Antibody variants against a DUF1540 domain protein

The target is a DUF1540 domain-containing protein from Cellulosilyticum: MPQLRCSAQNCAHNSEQCCCRGEIKVAGNEAQHSENTFCSNFYEDQGGARNAVSQEPTVQMNVGCEATNCTHNNNCNCAADSIDVSGYNACNCDDTCCSSFYPK

The starting antibody Fv is: VH: QVQLVQSGAEVKKPGASVKVSCKASGYTLTSYASVWVRQAPGQGLEWMGDLIHVVNYAFYSENFKGRVTMTRDTSTSTVYMELSSLRSEDTAVYYCARGDGKHGGMDHWGQGTLVTVSS VL: DIQMTQSPSSLSASVGDRVTITCQASQDIRKELSWYQQKPGKAPKLLIYYANSLQDGVPSRFSGSGSGQDYTLTISSLQPEDFATYYCLQHFNTPYTFGQGTKLEIK

Computed backbone of the complex, before any changes:
Amino acid sequence: MPQLRCSAQNCAHNSEQCCCRGEIKVAGNEAQHSENTFCSNFYEDQGGARNAVSQEPTVQMNVGCEATNCTHNNNCNCAADSIDVSGYNACNCDDTCCSSFYPK
Amino acid sequence: QVQLVQSGAEVKKPGASVKVSCKASGYTLTSYASVWVRQAPGQGLEWMGDLIHVVNYAFYSENFKGRVTMTRDTSTSTVYMELSSLRSEDTAVYYCARGDGKHGGMDHWGQGTLVTVSS
Amino acid sequence: DIQMTQSPSSLSASVGDRVTITCQASQDIRKELSWYQQKPGKAPKLLIYYANSLQDGVPSRFSGSGSGQDYTLTISSLQPEDFATYYCLQHFNTPYTFGQGTKLEIK
Repeated sequence: MPQLRCSAQNCAHNSEQCCCRGEIKVAGNEAQHSENTFCSNFYEDQGGARNAVSQEPTVQMNVGCEATNCTHNNNCNCAADSIDVSGYNACNCDDTCCSSFYPK
Repeated sequence: QVQLVQSGAEVKKPGASVKVSCKASGYTLTSYASVWVRQAPGQGLEWMGDLIHVVNYAFYSENFKGRVTMTRDTSTSTVYMELSSLRSEDTAVYYCARGDGKHGGMDHWGQGTLVTVSS
Repeated sequence: DIQMTQSPSSLSASVGDRVTITCQASQDIRKELSWYQQKPGKAPKLLIYYANSLQDGVPSRFSGSGSGQDYTLTISSLQPEDFATYYCLQHFNTPYTFGQGTKLEIK
């Protein structure tokens, strides 16, 4: 399970660069670069309710990954030791990406 | 007011270890990251790693991962960086800094700690 | 590792001049870049975060711009206190890396 750092501070699941979900999914099955990927679980925090399925941020994360061209992809799961997801001031999923994407 | 006060200069022999302290005041540690950056004499800046306090986990630069340990004592609001197996090229000023949890910028810095490694 | 290349390595300029310093990343870093000022014997000081956001307490003559791989720090009217070395830092992916620095001298 990767150690996740996430800069998408506008995400309702984000707390101090950590994610309050037990798992995330990185999309981008035809990705050739980081910018072709995104976190499909991003949800913009508009001052409303937070995700009720997680109570504390965690570093360890189950990361599903559709980007099969990534060297870290193992059966649609991320096998990296750690990953970064970027998305400062993201308004939707497409404003995020997996910064640790590395092409085969 | 935010302050980061580091321990004093140290002189070490090759193969030794050094532990630099950084006392934080004026903010809640668990709302920020602690970052360690070094600068060799006359050289640029080098990121060593971040300690994310909310999860008590450190992300290390691969250049240092085998030799660097970052810890904290929340009761004294003090963070530590320990560098082992010192070499002459580890001679540098070591800075602690506060990393903003929202944008990642290092908005407050300690005064720096000179570590000199010489035979 | 993402390489950050600053240009120029050094420059001299007069008080009142407009100065630009560039930073080029070896790959797209999605504006995950900050700019720092360091005076001799002092710790660095944050000027700009997220490529173009001005840090509180920093004079408005400092500005940042750019996207993708190419980023610029601008000082619109150089002041005597701006003599320093300037660094960019990418925090898009580990290891986070600084540019080599740009030394600014004021005549």

All structures and binding effects here are computed predictions, not experimental measurements.

What is the expected effect of L:D28Y, in CDR-L1, where the aspartate lies near target E35? (H: and L: mark the heavy and light chains, each numbered sequentially; unprefixed residues are the target's.) It is expected to enhance binding and becomes the baseline. The tyrosine rests against E35, probably relieving repulsion between like charges, while L:R30 shifts from C97 toward S86, G87 and Y88.

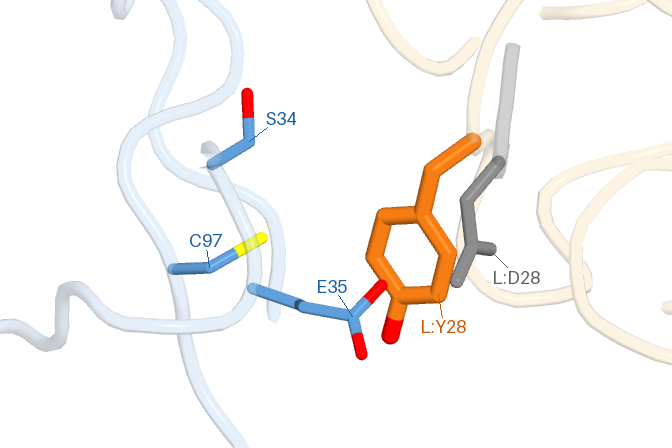
L:D28Y near S34, E35 and C97, with the old side chain gray, the new one orange and target residues blue. These views use one predicted model apiece and draw its polar contacts as dashes; the text follows the consensus of the predictions, so the two can differ.

How does H:F59I/L:Y49M/L:Y50F/L:N93I affect recognition? H:F59 contacts R5, framework residue L:Y49 grazes Y88, L:Y50 hydrogen-bonds to the Y88 backbone, and L:N93 bonds to S100. Predicted recognition suffers, so the baseline stays. H:I59 still meets R5, but the bonds from L:50 and L:93 vanish. Their loss may matter, though no mutation can be singled out.

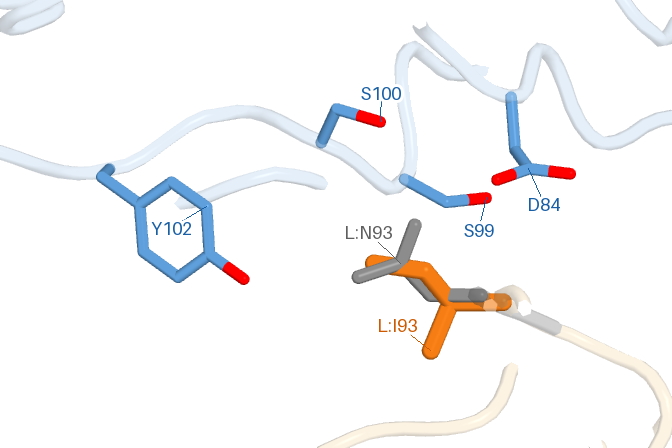
L:N93I with D84, S99 and S100.

Does H:F59Q, replacing the CDR-H2 ring that lies against R5, favour or disfavour binding? It strongly disfavours predicted binding and is dropped. No reliable bound arrangement emerges, so there are no new contacts to explain this. A flexible amide may be a poor substitute for an aromatic face beside arginine.

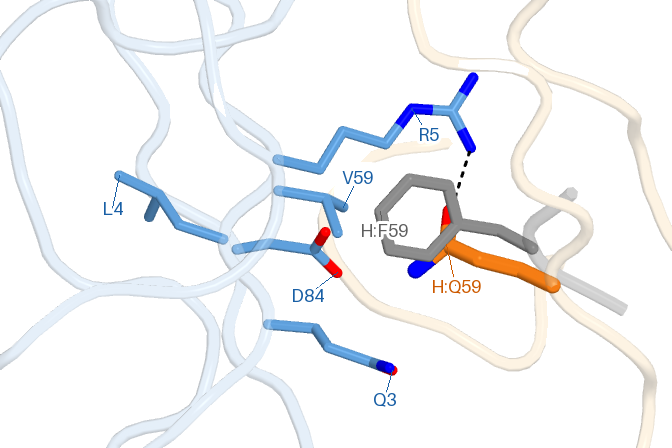
H:F59Q with Q3, R5 and V59.

H:G101T gives a side chain to a CDR-H3 glycine that only brushes Q9: keep or toss? Keep; predicted binding improves. Threonine hydrogen-bonds to E16 and nestles against E16 and Q17. A small hydroxyl-bearing residue seems to suit this polar loop.

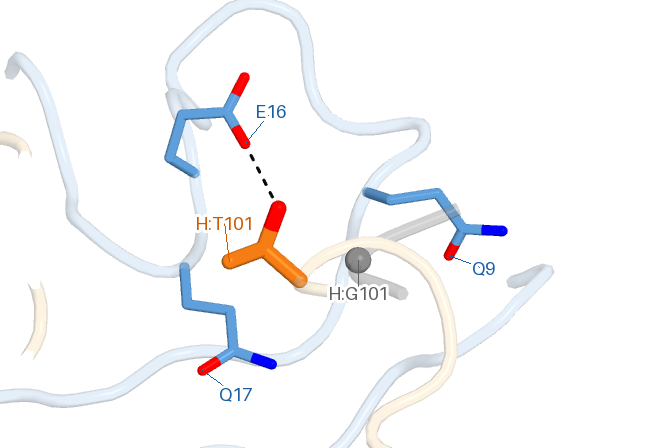
H:G101T with Q9, E16 and Q17.

Does H:T101S/L:E32Y weaken or strengthen binding? H:T101 holds E16 and Q17, while L:E32 bonds to S7 and S86 and touches Y88. Modelled binding weakens sharply, and both are discarded. Serine keeps the E16 bond with less packing. Tyrosine bonds to S7 and the G87 and Y88 backbone, while L:R30 leaves S86 through Y88. The bulky ring may be displacing that arginine.

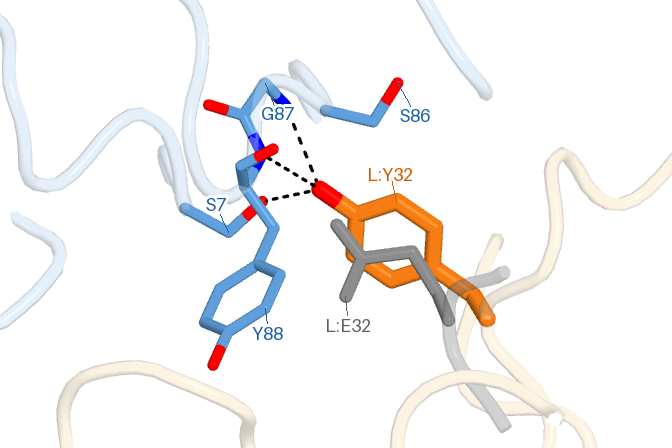
L:E32Y with S7, S86, G87 and Y88.

What should we expect from H:D50E/H:D100L/H:T101N/H:G104D? H:D50 forms a salt bridge with R5, H:T101 bonds to E16, and the other two skim Q17. Binding is expected to diminish, so the baseline holds. H:E50 turns to Q17, H:D104 takes over the salt bridge, H:L100 has no lasting contact, and H:N101 loses the E16 bond. Relocating the acid apparently fails to make up for these losses.

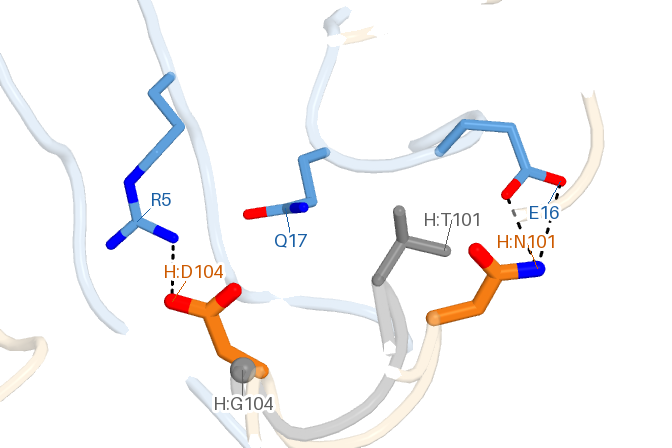
H:T101N and H:G104D with R5, E16 and Q17.

How well is the target recognised with H:T101L/L:N93R, which replaces the hydrogen-bond partners of E16 and S100? Less well, by prediction, and the pair is set aside. Leucine still contacts E16 and Q17, and arginine touches S99, but both bonds disappear, as does one between L:Y96 and D84. Packing alone may serve the charged E16 poorly.

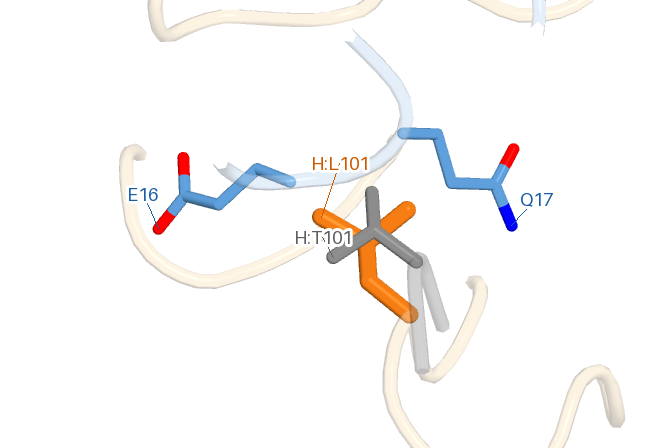
H:T101L with E16 and Q17.

Is binding favoured by H:A33Q/H:T101S/L:Y28D/L:H91Y? H:T101 engages E16 and Q17, L:Y28 touches E35, and the other two have no lasting target contact. Predicted binding is about level, and the baseline is retained. H:Q33 reaches Q17, serine preserves the E16 bond, and L:Y91 finds no partner. The new contact may offset the return of an acid beside E35.

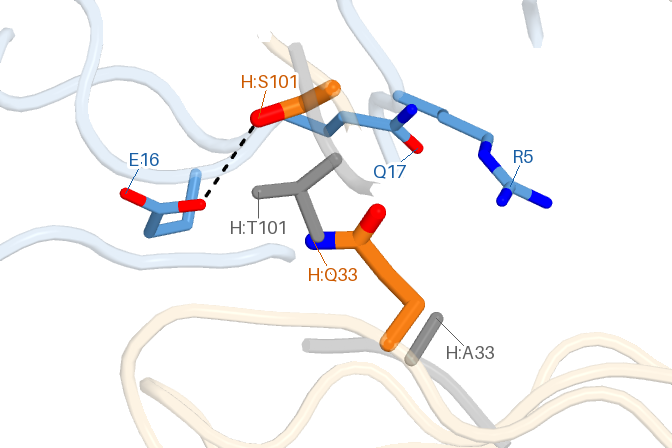
H:T101S and H:A33Q with R5, E16 and Q17.

Keep or toss L:Y49F/L:F92L? L:Y49 now makes no persistent contact, while L:F92, in CDR-L3, covers S86, C97 and S99. Toss; predicted binding worsens greatly. L:F49 stays clear of the target, and leucine retains only S99, losing the backbone hydrogen bond to it as well. The likelier cause is that leucine cannot span this patch as a ring does.

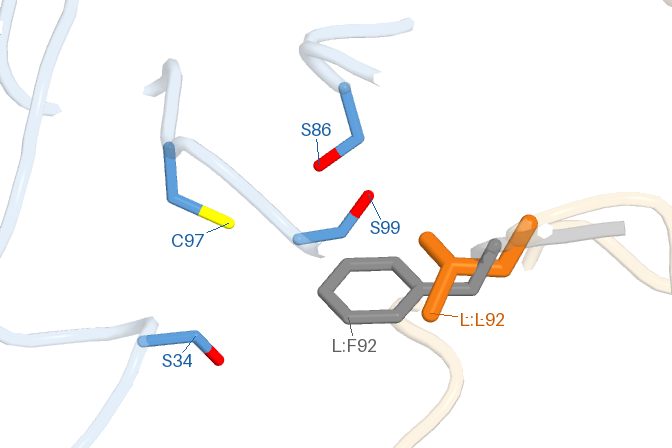
L:F92L with S34, S86, C97 and S99.

Is binding stronger or weaker with H:Y57P/H:F59E/H:D100F/H:K102L? The two CDR-H2 rings together cover Q3, R5 and V59; H:D100 lightly touches Q17, and H:K102 skirts Q9, E16 and Y88. It is predicted to be much weaker, and the variant is dropped. The complex cannot be modelled with confidence, so contacts offer no explanation, though removing both rings is a plausible cause.

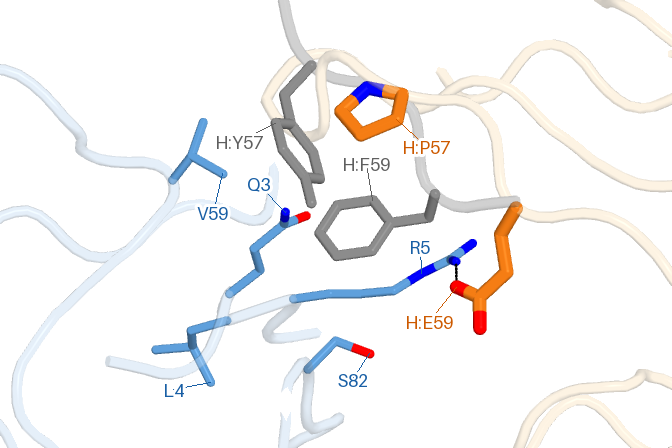
H:F59E and H:Y57P with Q3, R5 and V59.

What effect is expected from H:I52F/L:H91Y? H:I52 only grazes R5 and E16 through C18, and L:H91 has no regular partner. Binding is expected to improve, making this the baseline. H:F52 presses against R5, E16 and Q17, and L:Y91 now meets Y88. The backbone of H:53 through H:55 bonds to E16, while H:T101 lets go of E16 and Q17. The rings probably fill loose spaces, but their shares cannot be separated.

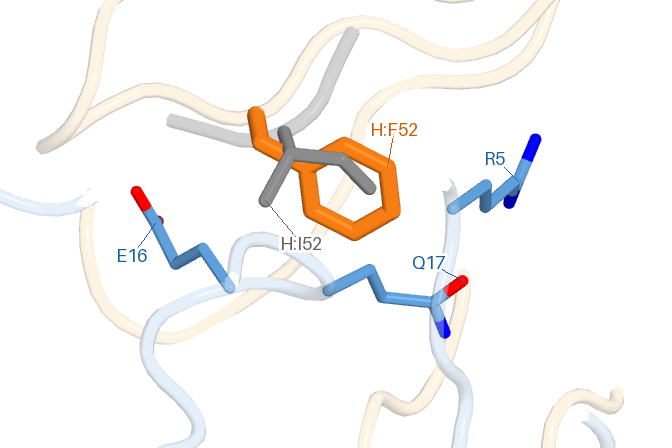
H:I52F with R5, E16 and Q17, the old binder laid onto the new pose.

What happens to recognition when H:F59S removes the ring beside R5? Predicted recognition suffers badly, so phenylalanine stays. Serine does hydrogen-bond to R5, but that seems a poor exchange for broad aromatic contact, in line with the glutamine result.

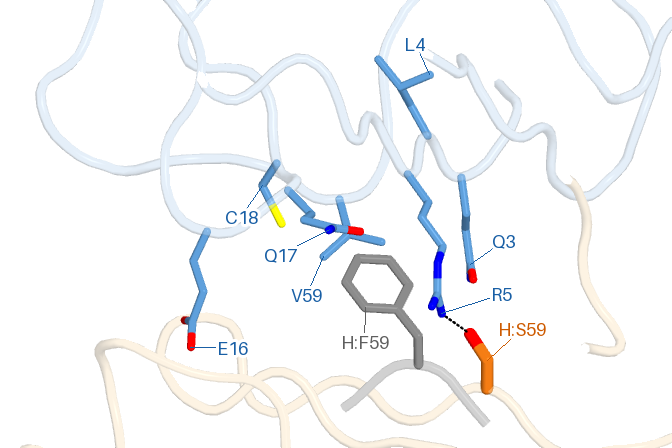
H:F59S with Q3, R5 and V59.

Does L:N93H, replacing an asparagine now bonded to S99 and S100, favour binding or disfavour it? In the model it does neither, and the baseline is unchanged. Histidine bonds to D84 and S100 and contacts S99, apparently trading one polar arrangement for an equivalent one.

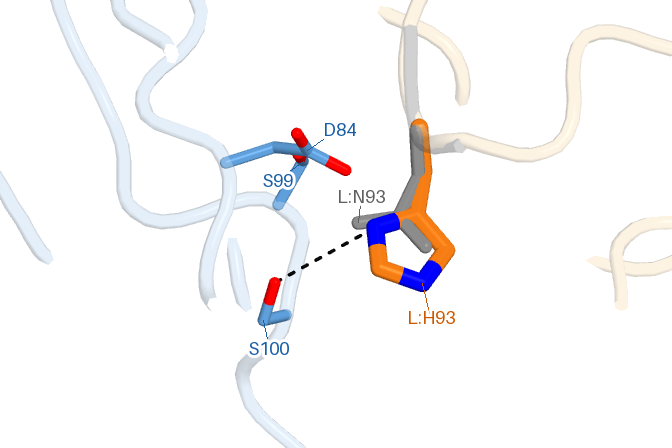
L:N93H with D84, S99 and S100.

And L:N93R, replacing that same partner of S99 and S100: keep or toss? Either, since predicted binding is essentially unaffected; asparagine remains. Arginine lies against D84 and S99 and bonds to the S99 backbone. The S100 bond thus looks dispensable here, hinting that H:T101L drove the earlier pair's decline, although the baseline has since changed.

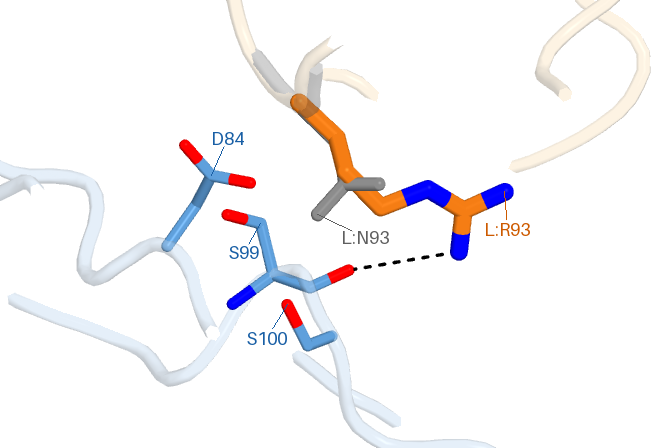
L:N93R with D84, S99 and S100.

Does H:S31K/H:A33I/H:M106Y/L:F92Y strengthen or weaken binding? The three heavy-chain residues make no sustained target contact, while L:F92 covers S86, C97 and S99. It strengthens predicted binding and is carried forward. L:Y92 keeps the ring's contacts and adds a hydrogen bond to S34. H:I33 meets Q17, H:K31 brushes E16, and H:Y106 stays off the target. CDR-H2 gains contact with C18 and T58 but loses some backbone bonds to E16. The added hydroxyl and packing may both help, though neither is tested alone.

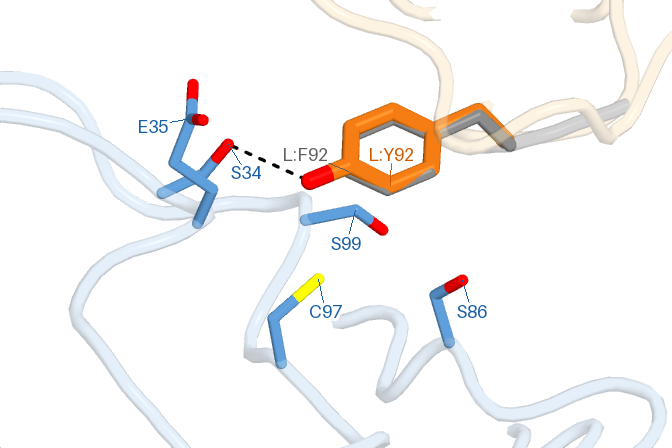
L:F92Y with S34, S86, C97 and S99.

This last variant is the best overall, carrying H:S31K/H:A33I/H:I52F/H:G101T/H:M106Y/L:D28Y/L:H91Y/L:F92Y. It is predicted to bind far better than the start, with moderate confidence in the modelled interface.

Its sequence is: VH: QVQLVQSGAEVKKPGASVKVSCKASGYTLTKYISVWVRQAPGQGLEWMGDLFHVVNYAFYSENFKGRVTMTRDTSTSTVYMELSSLRSEDTAVYYCARGDTKHGGYDHWGQGTLVTVSS VL: DIQMTQSPSSLSASVGDRVTITCQASQYIRKELSWYQQKPGKAPKLLIYYANSLQDGVPSRFSGSGSGQDYTLTISSLQPEDFATYYCLQYYNTPYTFGQGTKLEIK

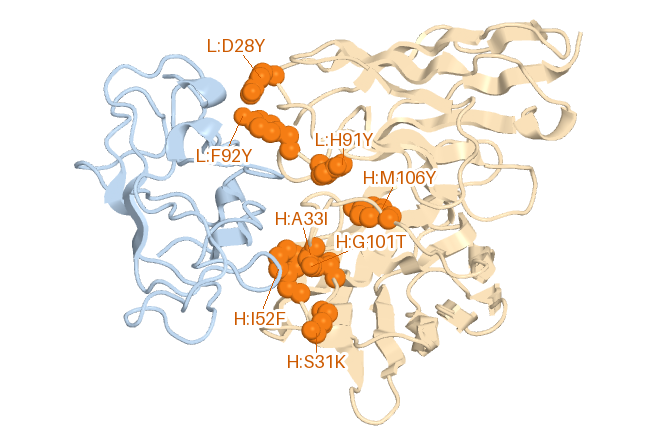
The final complex, with the target pale blue, the binder pale orange and side chains that differ from the start as orange spheres.

So what does this target want? Around Q3, R5 and V59, the predictions favour aromatic rings at H:52, H:57 and especially H:59, with H:D50 countering the charge of R5. At E16 and Q17, they favour a small hydroxyl-bearing residue at H:101, which bonds to E16 again in the final model, and perhaps packing from H:33. They also favour a ring at L:92 across S86, C97 and S99, and tyrosine over aspartate at L:28 beside E35. Target Y88 is held by L:R30, L:E32, L:Y50 and L:Y91, while L:93 tolerates several polar side chains.

The clearest thing to avoid is a small or amide side chain in place of H:F59. On the weaker evidence of combined mutations, the predictions also discourage leucine at L:92 or H:101, a bulky ring at L:32, and moving the acid that pairs with R5.